Q: The target is the immunity protein Imm1 from Bacillota: MGIISTNRGDFIFRSADDAIKFVQAVPQEESDIWISGEQPYPCISVCINGKYAAVHFFQNDEGDMWLSYNDKNQKEVTFIAGGDEWKPDVNAIISLPEVFSCIKEFLDTYGRPTCIQWQEL

The starting minibinder is: MSLREELKEKLRERFRKQFPEITRNAPPDSQDIWARRIVRNGINQADIDIERNKGDEELVKALRDLKYRLEILLEVAKDEARINKARREREAQ

In silico complex, binder last:
């Protein structure tokens, strides 16, 4: 059981599949979606625009954080994060299947997913 | 007071004025970490830009100056998060 947090409120989910379905259904203007278990940390945040995404992993509330990394991506993508535009470096952009793998692994382990590469912030 | 301390105080005043706006759409419990994420992404981007522009000494110097200011701003953001956390803990009693 876990919590998805958005600027419109918190939502409870029971499985990784439910969390993934929620992420697929969220309007892109609310793309900064935070996913945790029963504790607020560790957690991940997800930004999505079409078939592209960027993910942050937060270990704790002390500022230990990582951003998704893919040095093979060349596509420039702008996300709507909290109502504002955010254009990360192209090396932070990953695919939707990679996001779903991250969500599944995170909810199984509550650690930084190993299914993608990360850059430490 | 040193020049660095003077810059930090100036950045603190700007950070406090801008905090409500830059966190207006963050989930309520995420505002402090959201602000730090913005600064940390800025520092990371500066590092990337420095590496990509190694041959342009004027640009690299400007990017290093920007990074220096962002590192001080990160200290400010951490200080402010600690103050906010302490306030929340007192109010929860």
């Amino acid at each position: 059981m876990g919590i998805i947090s958005t600027n419109r409120g918190d939502f409870i989910f029971r499985s990784a599949d439910d969390a993934i379905k929620f992420v697929q259904a969220v309007p892109q203007e609310e793309s900064d979606i935070w996913i945790s278990g029963e504790q607020p940390y560790p957690c991940i945040s997800v930004c999505i625009n079409g078939k592209y995404a960027a993910v942050h992993f937060f270990q704790n509330d002390e500022g230990d954080m990582w951003l998704s990394y893919n040095d093979k991506n060349q596509k420039e993508v702008t996300f709507i994060a909290g109502g504002d535009e955010w254009k990360p470096d192209v090396n932070a952009i990953i695919s939707l299947p990679e996001v779903f793998s991250c969500i599944k692994e995170f909810l199984d382990t509550y650690g930084r997913p190993t299914c993608i590469q990360w850059q430490e912030l | 007071m040193s020049l660095r301390e003077e810059l930090k105080e100036k950045l603190r005043e700007r950070f406090r004025k801008q905090f409500p706006e830059i966190t207006r759409n963050a989930p309520p419990d995420s505002q402090d970490i959201w602000a730090r994420r913005i600064v940390r992404n800025g520092i990371n981007q500066a590092d990337i830009d420095i590496e990509r522009n190694k041959g342009d000494e004027e640009l690299v110097k400007a990017l290093r100056d920007l990074k220096y200011r962002l590192e001080i701003l990160l200290e400010v953001a951490k200080d402010e998060a600690r103050i906010n956390k302490a306030r929340r803990e007192r109010e929860a009693q």

All structures and binding changes here are computed predictions, not measurements.

After I33M+R52H, how well is this binder predicted to bind?

A: Probably far less well than before, so the start remains the current lead. There, binder I33 nestles against target W34, F58 and M65, and binder R52 forms a salt bridge with target D89. The mutant cannot be placed reliably on the target, and either mutation could be responsible.

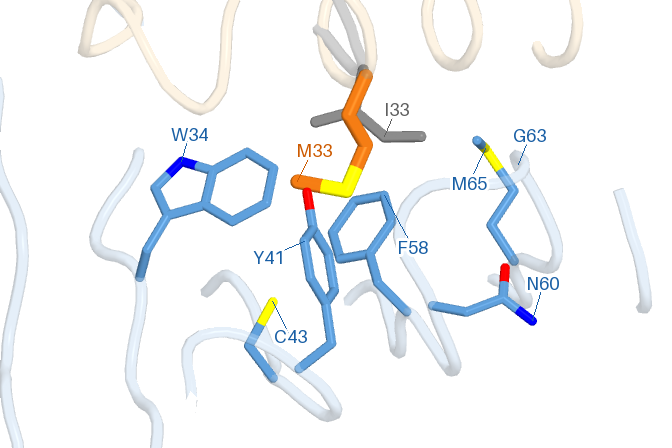
I33M laid onto the earlier pose near target W34, F58 and M65, with the old side chain gray, the new one orange and target residues blue. Throughout, dashed lines are the polar contacts of just the one model drawn; a bond that most other predictions lack is treated as absent in the text.

Q: How would I33V+R52D change the interaction with the target?

A: It is predicted to weaken it greatly, leaving no convincing binding mode. Valine trims the hydrophobic side chain, while aspartate puts a negative charge where arginine pairs with target D89. Repulsion is a plausible cause, though this mutant cannot separate the two effects.

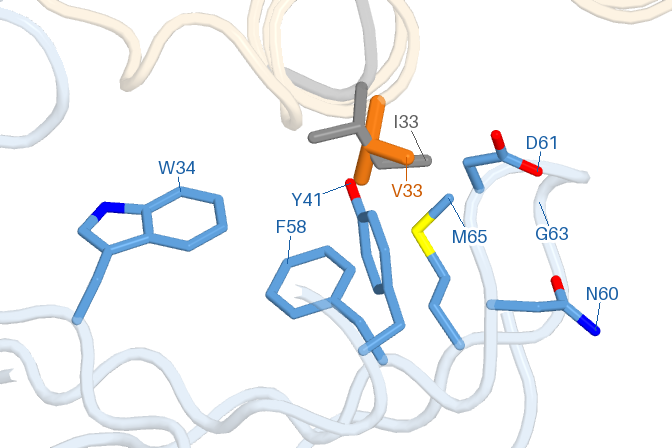
I33V beside target W34, Y41, F58 and M65.

Q: Is W34F+R40K+N44H expected to be affinity-enhancing or affinity-reducing?

A: Expected to be enhancing, and this becomes the current lead. All three sit on the binder's second helix. Binder W34 lies against the acidic target D32, whereas F34 meets target W34 and G82, perhaps a better setting for an aromatic ring. K40 keeps arginine's hydrogen bonds to the target backbone at G63 and L121. H44 keeps the hydrogen bond to target Q119 and adds packing there. No single mutation can be credited.

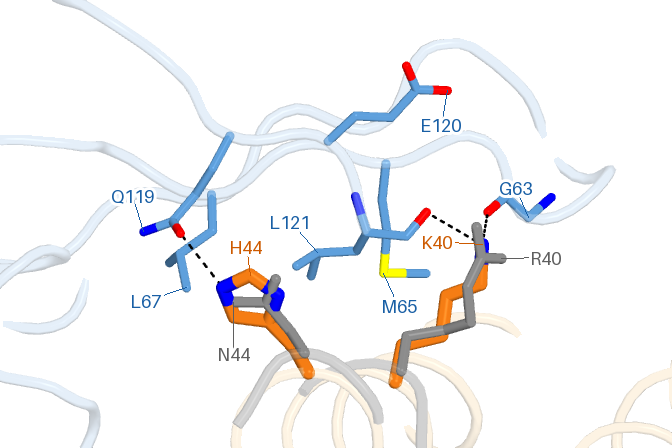
R40K+N44H near target G63, M65, Q119 and L121.

Q: With F34R+H44S added, how well is it expected to bind?

A: Probably less well than the current lead, so neither is kept. R34 still touches target W34 but leaves G82, and the short S44 loses the hydrogen bond to target Q119 and most contact with L121. Farther away, binder R24 loses its salt bridge with target D84, so the cost may be spread across the interface.

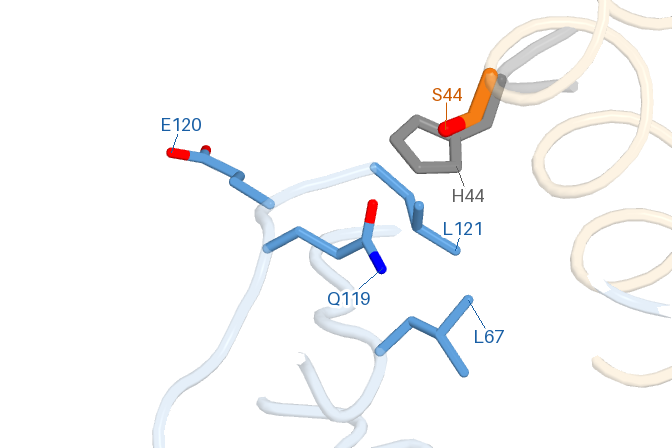
H44S near target Q119 and L121.

Q: What would P27L+R37H+K85N do to the interaction?

A: It would be expected to weaken it sharply. In the current lead, the binder's loop residue P27 rests on target S5 and W34. R37 pairs with target D32 and lies along W34, H56 and F58, while K85, on the third helix, pairs with target D61. The mutant gives up both positive charges, but its placement is too uncertain to show which loss matters.

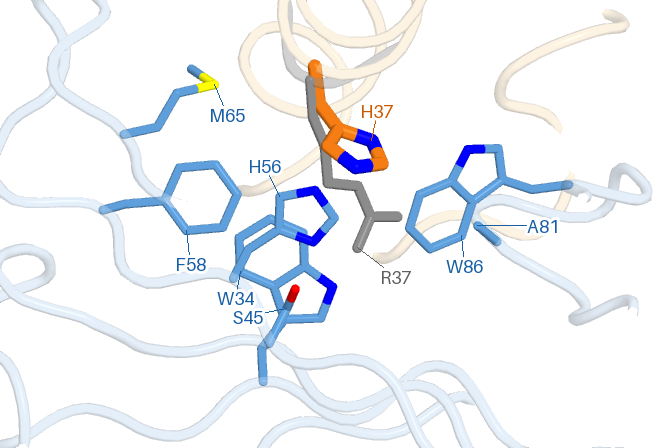
R37H among target W34, S45, H56 and F58.

Q: Should P27Q+F34T enhance or reduce affinity?

A: It is expected to do neither, and the current lead stands. Q27 trades proline's contacts for a hydrogen bond to the target's T6 backbone and contact with G9. T34 only grazes target W34 and G82. A gain may offset a loss, or both positions may simply be tolerant.

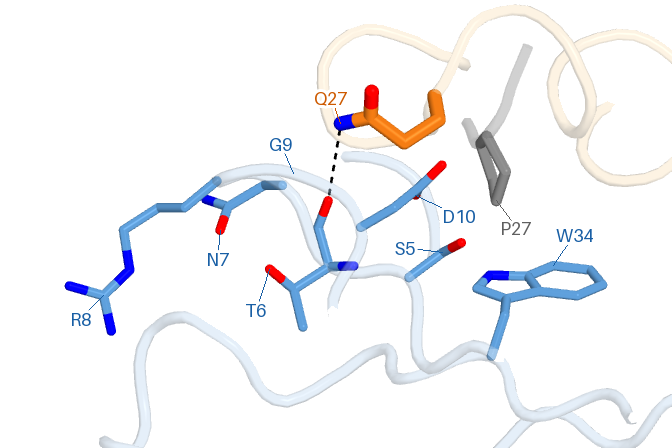
P27Q near target S5, T6, G9 and W34.

Q: How well does the binder do after R37M+H44N?

A: It is predicted to bind better than before, and both mutations are carried forward. M37 gives up the salt bridge with target D32 and a hydrogen bond to S45, and settles against target H56, F58 and M65. A flexible, nonpolar side chain may suit that largely hydrophobic patch better than a charged one. However, position 44 also returns to asparagine, still bonded to target Q119, so the gain belongs to the pair.

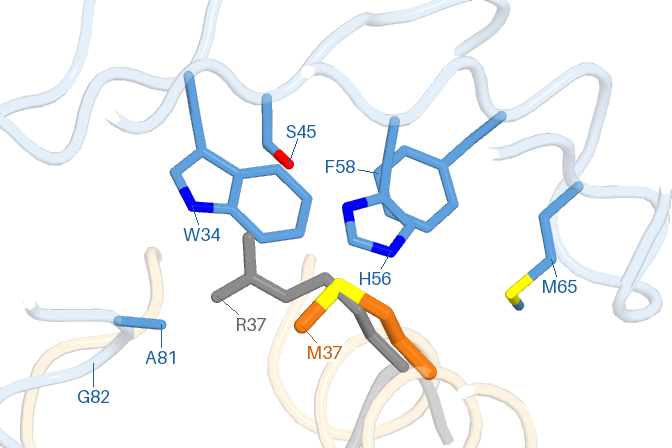
R37M facing target H56, F58 and M65.

Q: How would I33R+F34Y+N41M affect the interaction?

A: It is predicted to weaken it severely, with no dependable bound arrangement. Arginine brings a charge to the spot where binder I33 meets target W34, F58 and M65. Tyrosine adds a hydroxyl near target A81 and G82, and methionine cannot reproduce binder N41's hydrogen bond to target H56. Any of these could contribute.

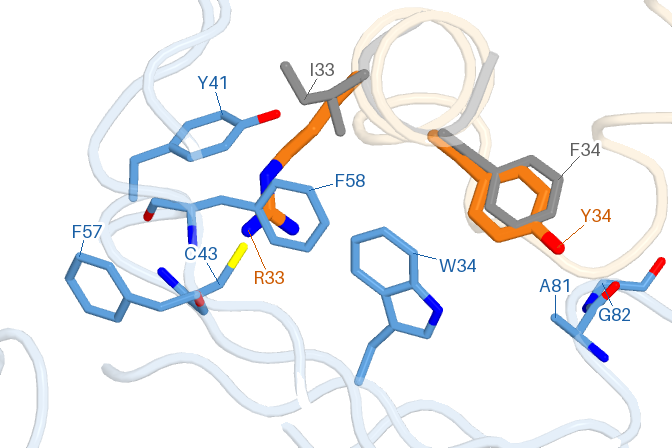
I33R+F34Y laid onto the earlier pose near target W34, F58, A81 and G82.

Q: Is S30Y+R36I expected to raise or lower affinity?

A: Expected to raise it, making this the current lead. In the binder's loop, S30 touches only target W34, while Y30 spreads across target S5, W34, P40, Y41 and C43 and hydrogen-bonds to the P40 backbone. I36 exchanges a hydrogen bond to the target's D61 backbone for contact with M65. Both plausibly help by covering nonpolar surface, though their shares are unknown.

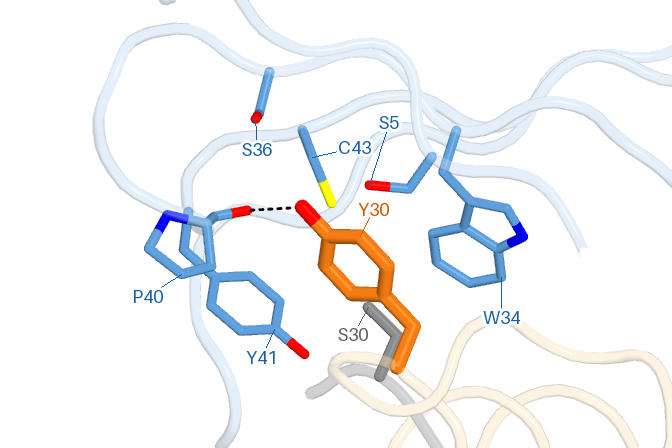
S30Y among target S5, W34, P40, Y41 and C43.

Q: After G42A+D56N, how well is it predicted to bind?

A: Probably about as well as before, and neither is kept. Binder position 42 is in the second helix and 56 is in a loop. Neither makes lasting contact with the target before or after mutation, which fits the lack of effect.

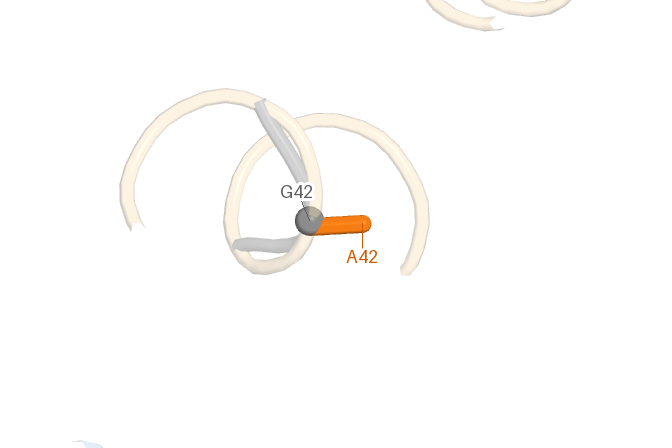
G42A, with no target residue close enough to be drawn.

Q: How would N25K+Y30L+N44R change the interaction?

A: It isn't expected to change it, so the current lead stays. L30 retains only the contact with target W34. Meanwhile, K25 in the loop adds contact with target N7, and R44 keeps the hydrogen bond to target Q119 while also leaning on it. These additions may compensate, or tyrosine's broad footprint may matter less than it appears to.

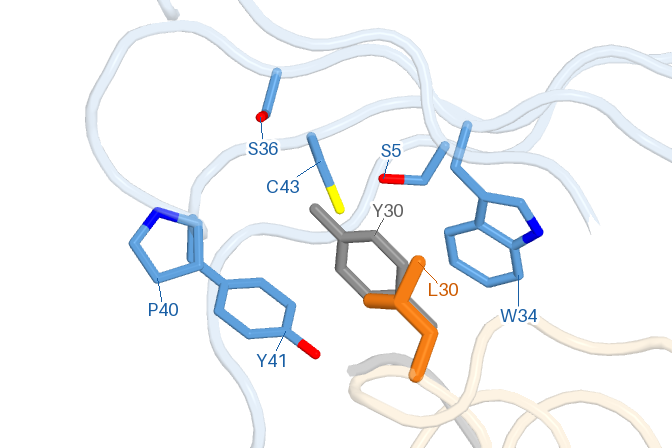
Y30L near target W34, P40 and Y41.

Q: Would R24L+N25G+K78R be affinity-enhancing or affinity-reducing?

A: Expected to be neither. L24 loses the salt bridge with target D84, and G25 only brushes target G82 and G83, suggesting that this end of the binder's loop contributes little. On the third helix, position 78 stays at the fringe near target E62 with either side chain.

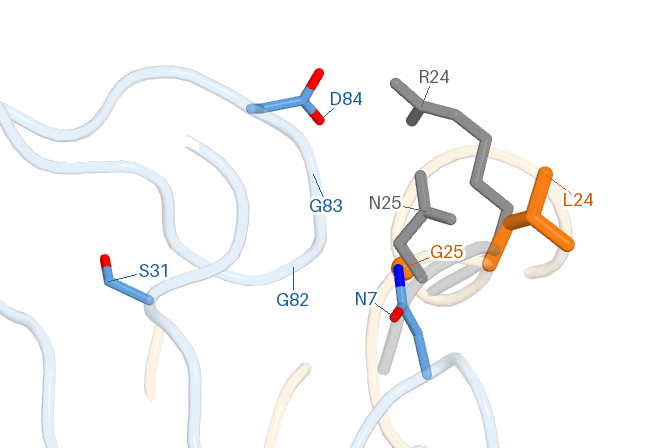
R24L+N25G near target N7, G82, G83 and D84.

Q: How well is it expected to bind with N25T+N41W+I48Y?

A: Probably less well than the current lead. T25 gains hydrogen bonds to the target backbone at G82 and G83, and W41 still bonds to target H56. But Y48 scarcely reaches target D89, binder N44 loses its hold on target Q119 and L121, and binder Q45 loses its bond to the D89 backbone. The bulky rings may unsettle this stretch of the second helix.

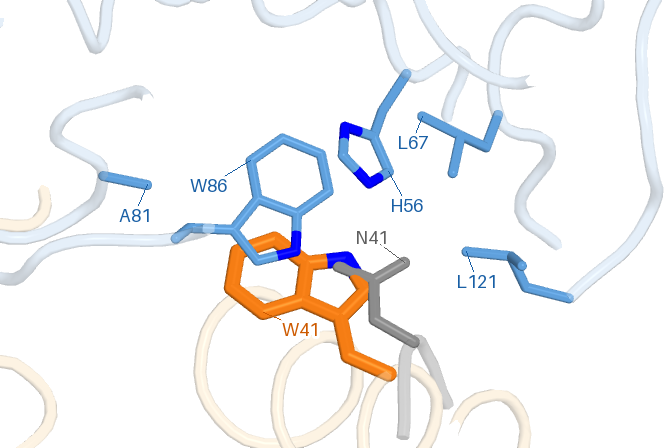
N41W near target H56, W86 and L121.

Q: What would Y30E+K40Y+R52M do to the interaction?

A: It is predicted to weaken it greatly, and the binder is modelled in a different pose. E30 and M52 make no persistent contact, so tyrosine's packing and the salt bridge with target D89 are gone. Y40 bonds to target H56 instead of the G63 and L121 backbone. With such widely spaced sites altered together, the loss cannot be assigned to one.

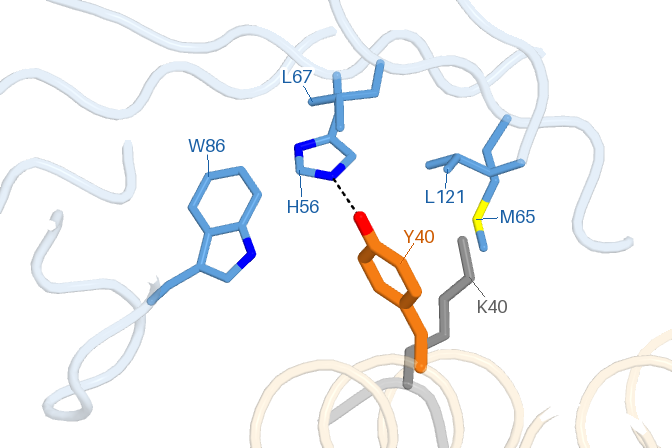
K40Y near target H56, M65 and L121, with the old binder laid onto the new pose.

Q: Is M37V+Q45T expected to enhance or reduce affinity?

A: Neither is expected, and the current lead is unchanged. V37 reaches the same target residues as methionine, H56, F58 and M65, so a smaller nonpolar side chain seems adequate. T45 loses glutamine's hydrogen bonds to target D89, which suggests they are dispensable.

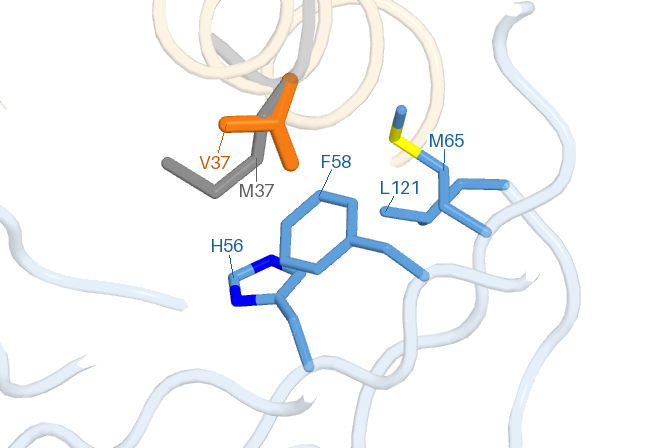
M37V facing target H56, F58 and M65.

Q: After N25W+P27Q, how well is it predicted to bind?

A: Probably about as well as before. W25 adds contacts with target N7 and E29, while Q27 leaves target W34 and hydrogen-bonds to the T6 backbone. The new loop contacts bring no clear predicted benefit, and neither mutation is carried forward.

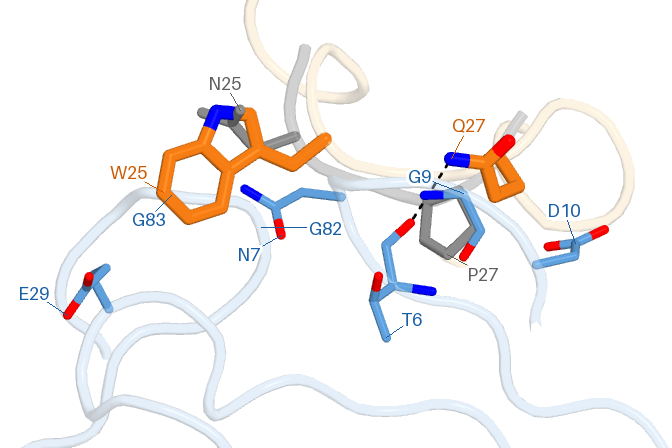
N25W+P27Q near target T6, N7, E29 and G82.

Q: How would I33V+I36V alter the interaction?

A: It isn't predicted to alter it. V33 loses target D61 and M65 but keeps the aromatic W34, Y41 and F58, and V36 still meets target M65. Since valine is tolerated at 33 here, R52D looks the likelier cause of the drop with I33V+R52D, although the surrounding binder sequence differs.

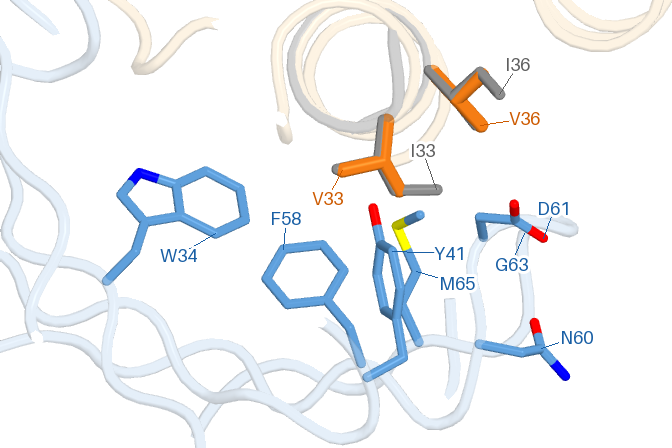
I33V+I36V near target W34, Y41, F58 and M65.

Q: Should N25Y+Y30F+N44H raise or lower affinity?

A: It is expected to do neither. F30 covers the same target residues as tyrosine without bonding to the P40 backbone, so the hydroxyl appears unnecessary. Y25 adds contact with target N7, and H44 preserves the hydrogen bond to target Q119.

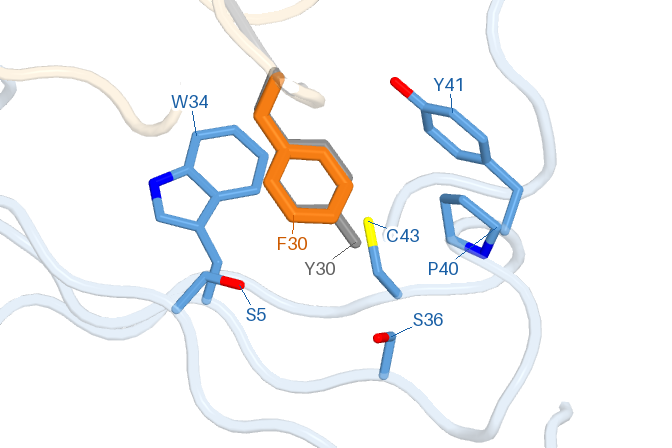
Y30F among target S5, W34, P40, Y41 and C43.

Q: Which design ranks best overall?

A: The one carrying S30Y+W34F+R36I+R37M+R40K relative to the start. It is predicted to bind far better, with a confidently modelled interface.

Its sequence is: MSLREELKEKLRERFRKQFPEITRNAPPDYQDIFAIMIVKNGINQADIDIERNKGDEELVKALRDLKYRLEILLEVAKDEARINKARREREAQ

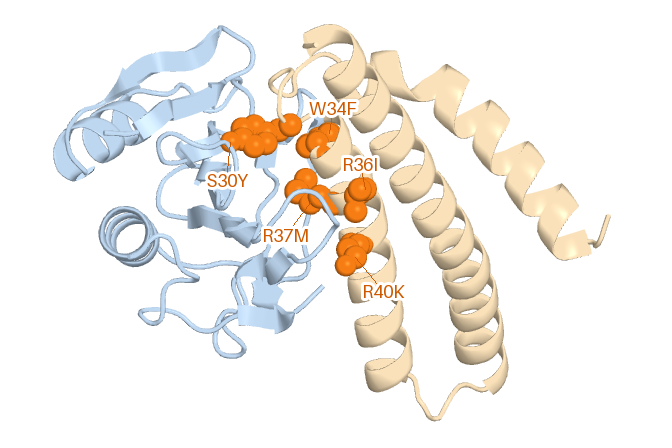
The whole final complex, with the target pale blue, the binder pale orange and side chains that differ from the start as orange spheres.

Q: What does this target want from a binder?

A: The predictions favor nonpolar side chains covering target W34, Y41, H56, F58 and M65. On the binder's second helix, that means isoleucine or valine at 33 and 36, and methionine or valine at 37. Tyrosine or phenylalanine at binder position 30 and phenylalanine at 34 extend the coverage, although mutants containing L30 or T34 hold level.

Around this core, they favor keeping the binder's polar links: K40 to the target backbone at G63 and L121, N41 to target H56, and asparagine, histidine or arginine at 44 to target Q119. Binder R52, opposite target D89, also seems worth keeping, since every mutant replacing it fares far worse, though always alongside other mutations. Binder positions 24, 25 and 45 appear more forgiving.

The predictions disfavor mutants that put a charge at binder position 30, 33 or 34, large rings at 40, 41 or 48, or a short serine at 44, as well as the combination P27L+R37H+K85N. Each of these cautions is inferred from mutations made together.